Mutations in a nanobody designed against a Holliday junction resolvase

The target is a Holliday junction resolvase from Nitrososphaerota.

Target sequence: MSYKRGRRLEYEVRDLFASRGWLVVRAAGSKPVDLVCIKGGQAVLVECKYNDRPSHEELEKLSEVSRVSGAKVLLAVRPKYGRLRILDPWTREEYALL

Starting nanobody, numbered sequentially along the chain: QVQLQESGGGLVQAGGSLRLSCAASGTISRIINMGWYRQAPGKEREFVATITRKGFGKYADSVKGRFTISRDNAKNTVYLQMNSLKPEDTAVYYCAVDVEDELDDLYWGQGTQVTVSS

Predicted complex (target, then binder):
């Protein structure tokens, strides 16, 4: 159940970014993150979480991804009852996808 | 529940320095990130800095190179060293912590006033 909801979430997030003109690649094995989004020479790396939050270890992984890539890293969270939110993983501030 | 106690705010002249501290107590084993936000009069609260358990720090562009965040995990305390202060740094500074739980928002301190005079 959670596997299917996690996969559905990845497609929902892909479709959201694509609707805003991003090229979206789903990473095999979710490594280093679930989605790589590219537009206008910029890359955004997106980790998706259904009704959950990154553990301490997952957040440290995202920190390393951020340091190595130099790209913006985002967390896409869908709670069980609620709307999809695109967040900064470290500050929890919502990212406005323009 | 997590309780946050902030200290170190005050009045300082432009170019000066202040060091903020925030000690966390209560159910502290689930704290992930500790950080600082600020709210100037008439503006929305904005991110200043945050730090992970292993010391990865992230800063707002407006404070990079001037502010340094650090934490002491043994004391569950986060610090913000603020150097080269400017009048635009005047704000209430809030300690905030992120915890491992069910998508709840950040836990917030009561805030400490920082006033930078010209």
């Amino acid at each position: 159940m959670s596997y299917k909801r996690g996969r559905r979430l990845e497609y929902e997030v892909r479709d959201l970014f694509a609707s805003r003109g991003w090229l979206v690649v789903r990473a095999a094995g979710s490594k280093p993150v679930d989605l790589v989004c590219i537009k206008g020479g910029q890359a955004v790396l997106v980790e998706c979480k259904y009704n959950d939050r990154p553990s301490h270890e997952e957040l440290e992984k995202l920190s390393e991804v951020s340091r190595v890539s130099g790209a913006k890293v985002l967390l896409a969270v869908r709670p069980k009852y609620g709307r999809l939110r695109i967040l900064d993983p470290w500050t929890r501030e919502e990212y406005a996808l323009l | 529940q997590v309780q946050l106690q902030e200290s170190g705010g005050g009045l300082v002249q432009a170019g000066g320095s202040l060091r903020l501290s925030c000690a966390a107590s209560g159910t502290i084993s689930r704290i992930i990130n500790m950080g600082w936000y600020r709210q100037a009069p008439g503006k929305e609260r904005e991110f200043v800095a945050t730090i992970t358990r292993k010391g990865f720090g992230k800063y707002a562009d407006s404070v990079k190179g001037r502010f340094t965040i650090s934490r002491d995990n043994a004391k569950n305390t986060v610090y913000l060293q603020m150097n080269s202060l400017k009048p635009e740094d005047t704000a209430v500074y809030y300690c905030a912590v992120d915890v491992e739980d069910e998508l709840d928002d950040l836990y917030w301190g009561q805030g400490t006033q920082v006033t930078v005079s010209s």

All structures and effects on binding described here are computed, and only experiments could confirm them.

1. The first mutant changes Asp104 to Trp in the binder's CDR3 and is predicted to be helpful. The aspartate meets the target through a backbone hydrogen bond to Arg92, whereas the tryptophan lies against the target's Val77, Pro79 and Arg85. The binder's neighbouring Leu103 now makes a backbone hydrogen bond to Arg92. A broad indole ring suits valine, proline and the hydrocarbon stem of arginine, so the gain probably comes from covering nonpolar surface that aspartate cannot use. This mutant becomes the incumbent, the design against which the next is judged.

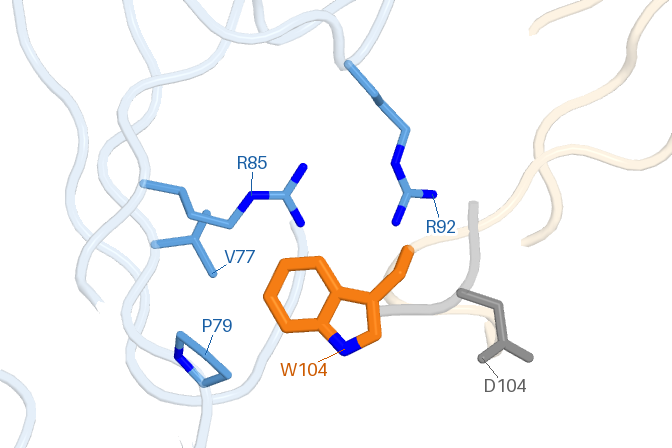
Asp104 to Trp beside Val77, Pro79, Arg85 and Arg92, with the old side chain in gray, the new one in orange and the target's residues in blue. Each close-up shows one of several predicted models, with close polar atoms joined by dashes; a bond that most other predictions lack is treated as absent in the text.

2. Changing Phe56 to Trp and Lys58 to Pro in CDR2, along with Glu100 to Tyr in CDR3, is predicted to be very harmful. In the incumbent, Phe56 rests on the target's Ser63 and Trp90, Lys58 touches Trp90 and forms a salt bridge with Asp88, and Glu100 only grazes the target's Arg53. The mutant has no reliable modelled pose. Proline cannot supply the salt bridge and restricts the backbone, while tryptophan may crowd the space that phenylalanine fills, but these effects cannot be separated.

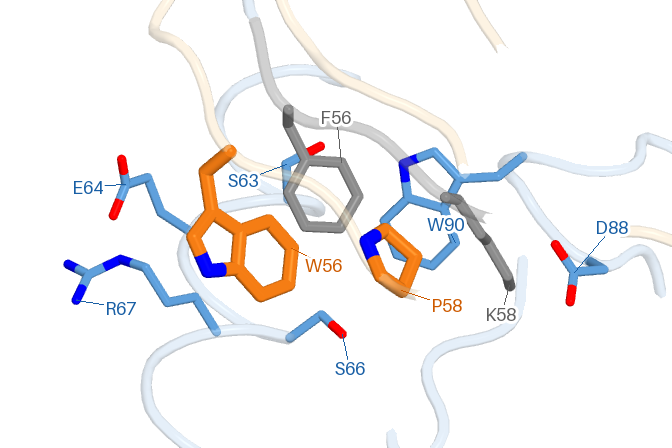
Phe56 to Trp and Lys58 to Pro, with target residues including Ser63, Asp88 and Trp90.

3. The mutant combining Thr52 to Glu, Phe56 to Leu and Leu103 to Phe is also predicted to be strongly harmful, and its position on the target is uncertain. Thr52 in CDR2 hydrogen-bonds to the target's Glu60, so a glutamate here would probably bring two negative charges together. The mutant also removes the ring that lies on the target's Trp90 and enlarges Leu103, which sits against target residues Asn51, Asp52 and Arg53. Any of these could contribute, and the incumbent stays.

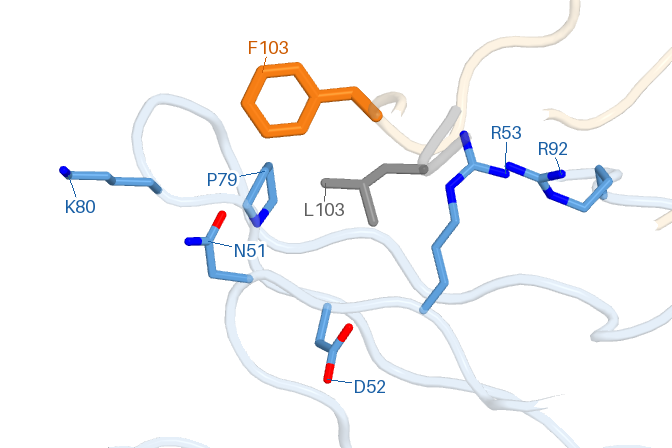
Leu103 to Phe, with target residues including Asn51, Asp52, Arg53 and Arg92.

4. On its own, Ile32 to Phe in CDR1 is predicted to do serious harm. The isoleucine leans on His56 in a target helix, and with phenylalanine no dependable complex emerges. Here the loss belongs to a single mutation. A likely reading is that the site has a close fit that cannot accommodate a longer, rigid ring.

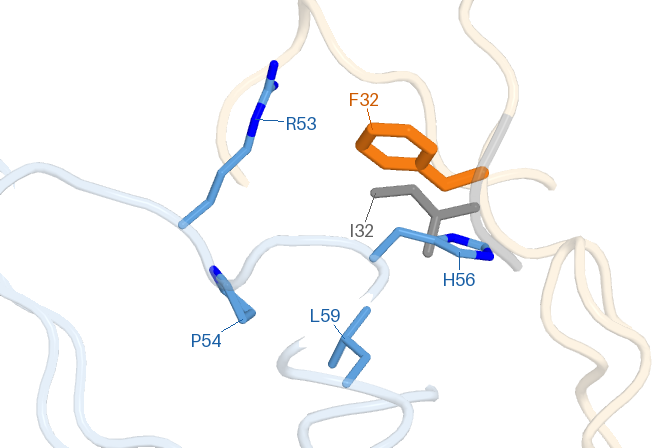
Ile32 to Phe near the target's Arg53, Pro54, His56 and Leu59.

5. Next come Asn33 to Gly in CDR1 and Arg53 to Glu and Phe56 to Arg in CDR2, a set predicted to be very harmful. In the incumbent, Asn33 hydrogen-bonds to the backbone of the target's Trp90. The binder's Arg53 packs against and hydrogen-bonds to the target's His56, and has a backbone hydrogen bond to Glu60. The mutant cannot be placed with confidence. Plausible causes include the missing side chain at 33, a new acid near Glu60 and a charged group replacing the ring on Trp90.

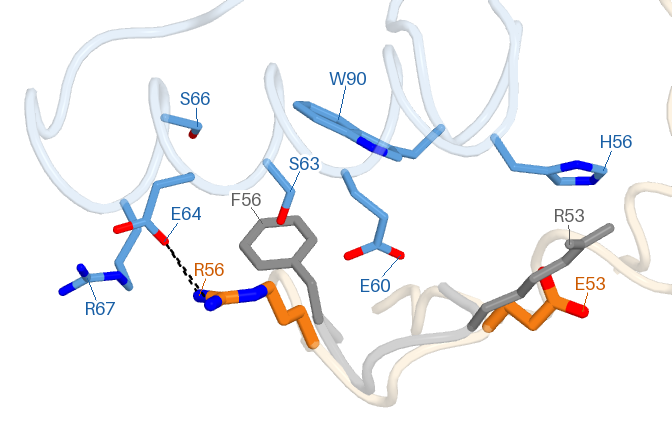
Phe56 to Arg and Arg53 to Glu, with target residues including His56, Glu60, Ser63 and Trp90.

6. Considerable harm is predicted when Lys54 to Asn, Asp98 to Asn and Leu103 to Tyr are made together. Lys54 lies along the target's Glu60 and makes a backbone hydrogen bond to it, while Asp98 in CDR3 forms salt bridges with the target's Arg53 and Arg92. Asparagine keeps the shape of aspartate but lacks the charge that pairs with these arginines. That loss is a reasonable suspect, as is the bulkier residue at 103, but with no trustworthy pose the cause remains open.

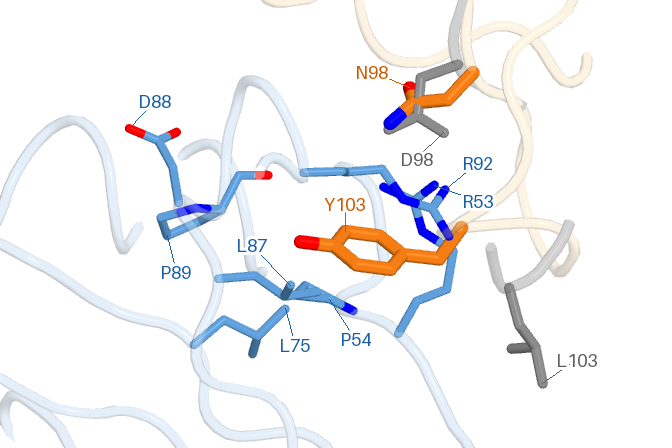
Leu103 to Tyr and Asp98 to Asn, laid onto the incumbent's pose, with target residues including Arg53, Pro54, Pro89 and Arg92.

7. Three mutations to leucine, Asn33 to Leu, Thr52 to Leu and Val99 to Leu, are jointly predicted to be helpful. Residue 33 trades its hydrogen bond to the backbone of the target's Trp90 for packing on that residue. Residue 52 gives up its hydrogen bond to Glu60 and nestles against the target's Leu59, Glu60 and Trp90, while residue 99 keeps its backbone hydrogen bond to the target's Arg53. Elsewhere, the binder's Arg30 gains a salt bridge with Glu57, Phe47 reaches Glu93, and Thr50 switches from packing on Trp90 to bonding with its backbone. The binder's Arg53 loses its hydrogen bonds to His56 and Glu60. Nonpolar packing around Trp90 seems to outweigh the lost polar contacts, although no one leucine can be credited. All three are carried forward.

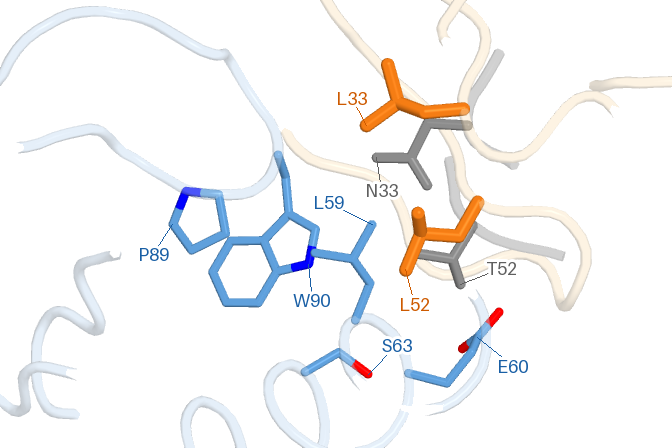
Thr52 to Leu and Asn33 to Leu beside the target's Leu59, Glu60, Ser63, Pro89 and Trp90.

8. The combination of Leu33 to Phe, Leu52 to Val and Phe56 to Met is predicted to be severely harmful. All three original side chains touch the target's Trp90, and the mutant has no convincing pose. Since the replacements are all nonpolar, hydrophobic character alone appears insufficient. The size and branching of the side chains probably determine whether they fit together around the indole.

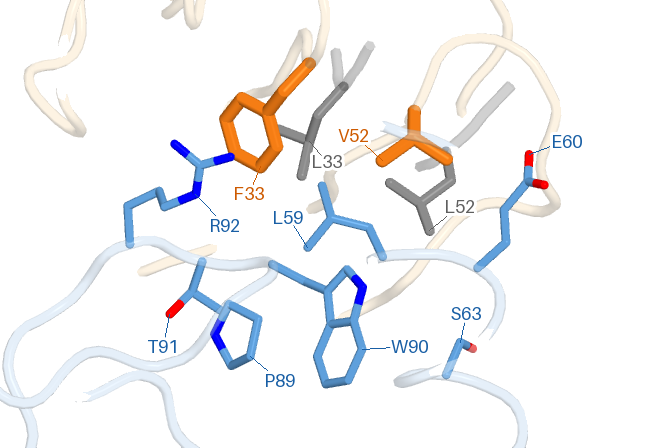
Leu52 to Val and Leu33 to Phe, with target residues including Leu59, Glu60 and Trp90.

9. Lys54 to Ser, made with Asp101 to Thr and Leu103 to Thr, is predicted to be helpful. Serine retains the backbone hydrogen bond to the target's Glu60 and replaces lysine's packing with a further hydrogen bond, for which a short hydroxyl side chain is well suited. Thr103 preserves the backbone hydrogen bond that Leu103 makes by this stage to the target's Arg53. Residue 101, however, loses both a salt bridge and a backbone hydrogen bond to that arginine and now hardly meets it. The contacts therefore explain the gain only in part. This triple mutant is the new incumbent.

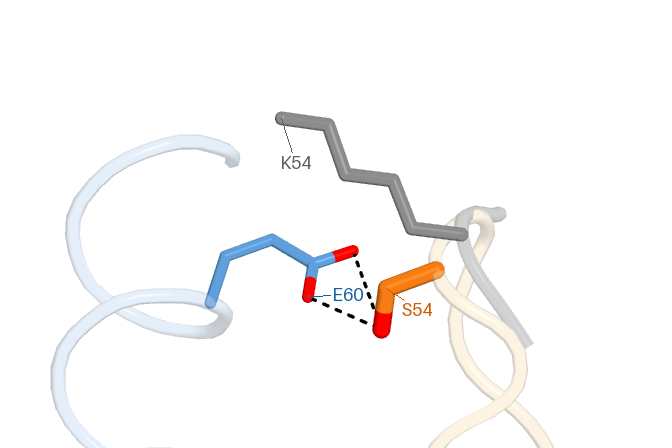
Lys54 to Ser beside the target's Glu60.

10. For Phe56 to Tyr, Leu99 to His and Thr103 to Ser together, the prediction is one of substantial harm. Tyrosine still rests on the target's Ser63 and Trp90, but residues 99 and 103 both lose their backbone hydrogen bonds to the target's Arg53, and His99 makes no lasting contact. The salt bridge from the binder's Arg30 to Glu57 also disappears, as does the packing of Lys58 on the target's Thr91. This pattern suggests a shifted CDR3, though it does not clear the tyrosine.

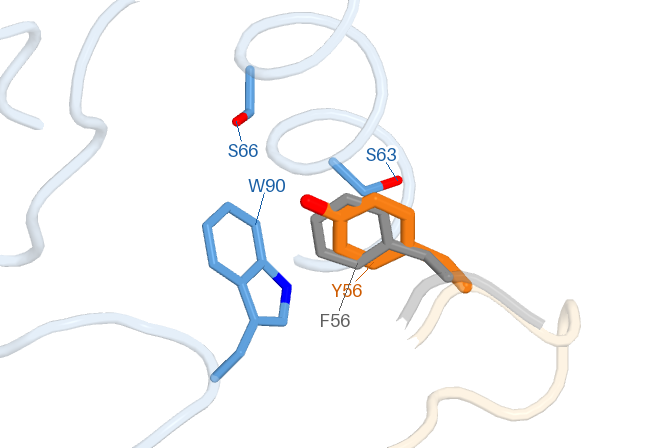
Phe56 to Tyr beside the target's Ser63, Ser66 and Trp90.

11. A mutant carrying Arg30 to Gly in CDR1, with Asp105 to Glu and Leu106 to Val in CDR3, is predicted to be highly harmful. Arg30 lies on the target's His56 and pairs with Glu57, while Leu106 packs against the target's Arg92 and Asp105 brushes it. None of the replacements holds a stable contact. The binder's Asp98 and Leu99 also lose their links to the target's Arg53, and Lys58 leaves Thr91. Shortening side chains on two separate loops may loosen the interface as a whole.

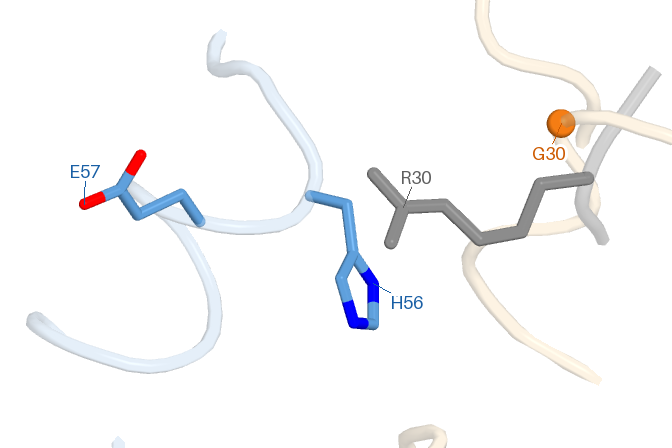
Arg30 to Gly beside the target's His56 and Glu57.

12. The single mutation Ile32 to Val is predicted to be harmful. Valine still touches the target's His56, so the contacts alone do not account for the decline. It is one carbon smaller and presumably fills the site less completely. Taken with the larger penalty for phenylalanine, this suggests a narrow size preference, and isoleucine is kept.

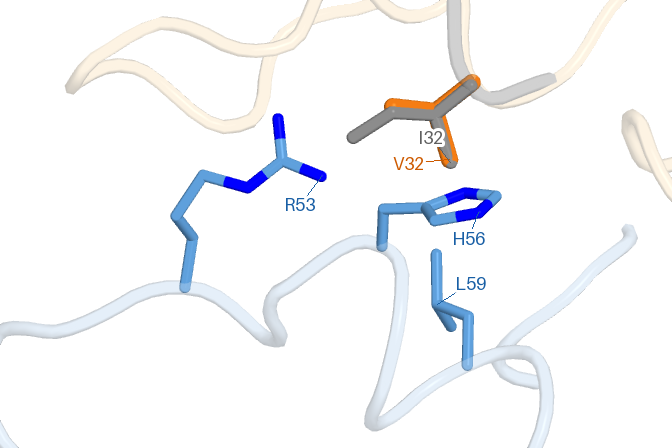
Ile32 to Val near the target's Arg53, His56 and Leu59.

13. Together, Leu33 to Trp, Leu52 to Ile and Ser54 to Leu are predicted to be very harmful, leaving the binder without a credible pose. The incumbent's two leucines pack on the target's Trp90, and its serine hydrogen-bonds to Glu60. Leucine at 54 has no hydroxyl for that bond. As in the eighth mutant, an aromatic residue at 33 accompanies a beta-branched one at 52, so either or both may fit poorly.

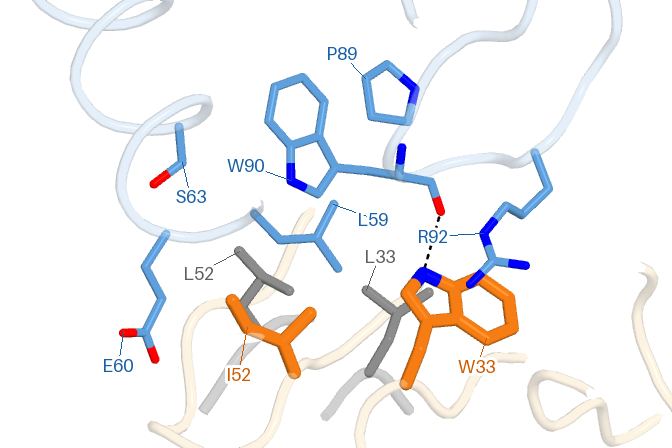
Leu52 to Ile and Leu33 to Trp, with target residues including Leu59, Glu60 and Trp90.

14. Pairing Phe56 to Met with Thr101 to Arg is predicted to bring great harm. Methionine loses the packing on the target's Trp90 and only skims Glu60 and Ser63, while residue 101 remains marginal to the target's Arg53. The binder's Glu102 gains a backbone hydrogen bond to that arginine and Asp105 gains a salt bridge with Arg85. Against this, Arg30 leaves the target's His56 and Glu57, and Ser54 loses its backbone bond to Glu60. The missing ring is the more visible explanation, but a positive charge near the target's Arg53 could also contribute.

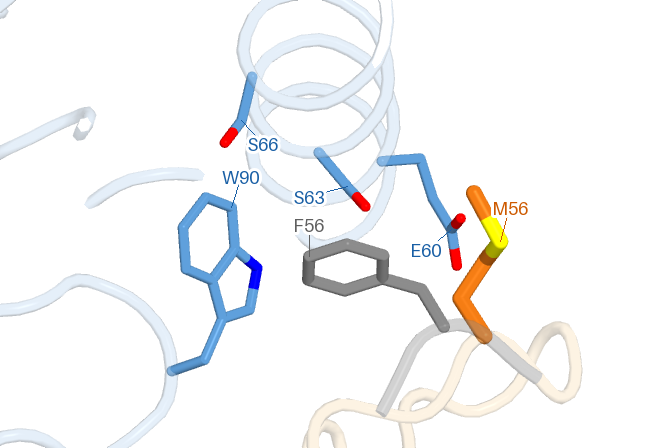
Phe56 to Met beside the target's Glu60, Ser63, Ser66 and Trp90.

15. Ser54 to Gly with Leu106 to Phe is predicted to be harmless, leaving the design about level with the incumbent. Glycine loses the side-chain hydrogen bond to the target's Glu60 but keeps the backbone one, and phenylalanine packs on Arg92 as leucine does. The binder's Trp104 loses contact with the target's Val77. Unless the two mutations offset each other, the serine hydroxyl seems dispensable and position 106 can take a ring. Neither mutation is adopted.

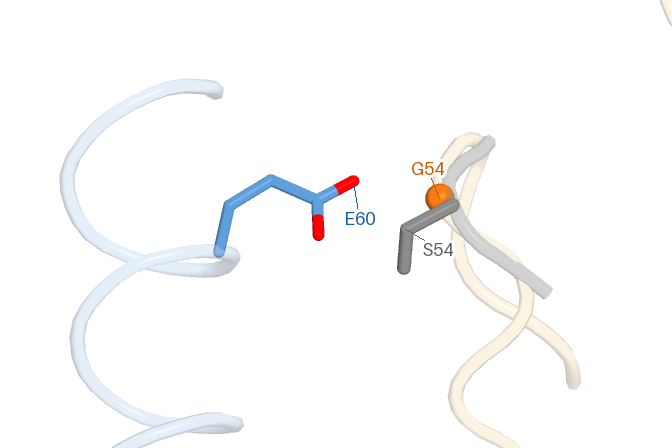
Ser54 to Gly beside the target's Glu60.

16. Arg53 to Ala in CDR2 and Glu102 to Lys in CDR3 are predicted to be helpful as a pair. The binder's residue 53 gives up its packing on the target's His56 and regains a backbone hydrogen bond to Glu60. Phe56 extends its contact to the target's Ser66, while Trp104 leaves Val77. Residue 102 scarcely touches the target's Arg53 in either form. The smaller side chain at 53 may let CDR2 settle against the helix, although the charge reversal at 102 could also matter. Both mutations are kept.

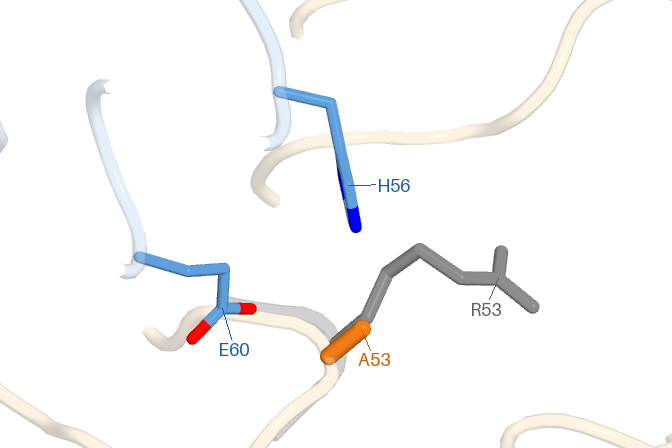
Arg53 to Ala beside the target's His56 and Glu60.

This last mutant is the best design overall, with a confidently modelled interface and far better predicted binding than the starting nanobody. It carries the mutations of the first, seventh, ninth and sixteenth mutants.

Final sequence: QVQLQESGGGLVQAGGSLRLSCAASGTISRIILMGWYRQAPGKEREFVATILASGFGKYADSVKGRFTISRDNAKNTVYLQMNSLKPEDTAVYYCAVDLETKTWDLYWGQGTQVTVSS

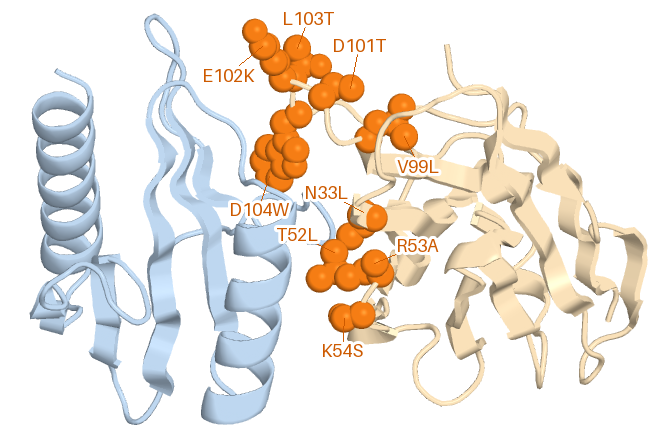
The whole final complex, with the target in pale blue, the binder in pale orange and the side chains that differ from the start as orange spheres.

The predictions favor a closely fitted nonpolar cluster around the target's Trp90, built from the binder's Leu33, Leu52 and Phe56. Lys58 flanks this cluster and pairs with the target's Asp88, while framework residues Tyr37 and Phe47 meet Thr91. Along the target's helix, the favored arrangement has isoleucine at binder position 32 against His56, arginine at 30 opposite Glu57, and small residues at 53 and 54 whose backbone can bond to Glu60.

In CDR3, the predictions favor an acid at 98 between the target's Arg53 and Arg92, backbone hydrogen bonds from 99 and 103 to that same Arg53, and leucine or phenylalanine at 106 against Arg92. They also favor a large aromatic residue at 104, where tryptophan ends up against the target's Arg53, Pro54, Leu75, Leu87, Pro89 and Arg92.

The clearest change to avoid is resizing Ile32, since both substitutions are predicted to be harmful on their own. The predictions also weigh against replacing Phe56, placing aromatic residues at 33 or 103, putting acids near the target's Glu60, and removing the charges at 30, 58 or 98. These latter warnings are less certain, because each comes from mutants with several changes at once.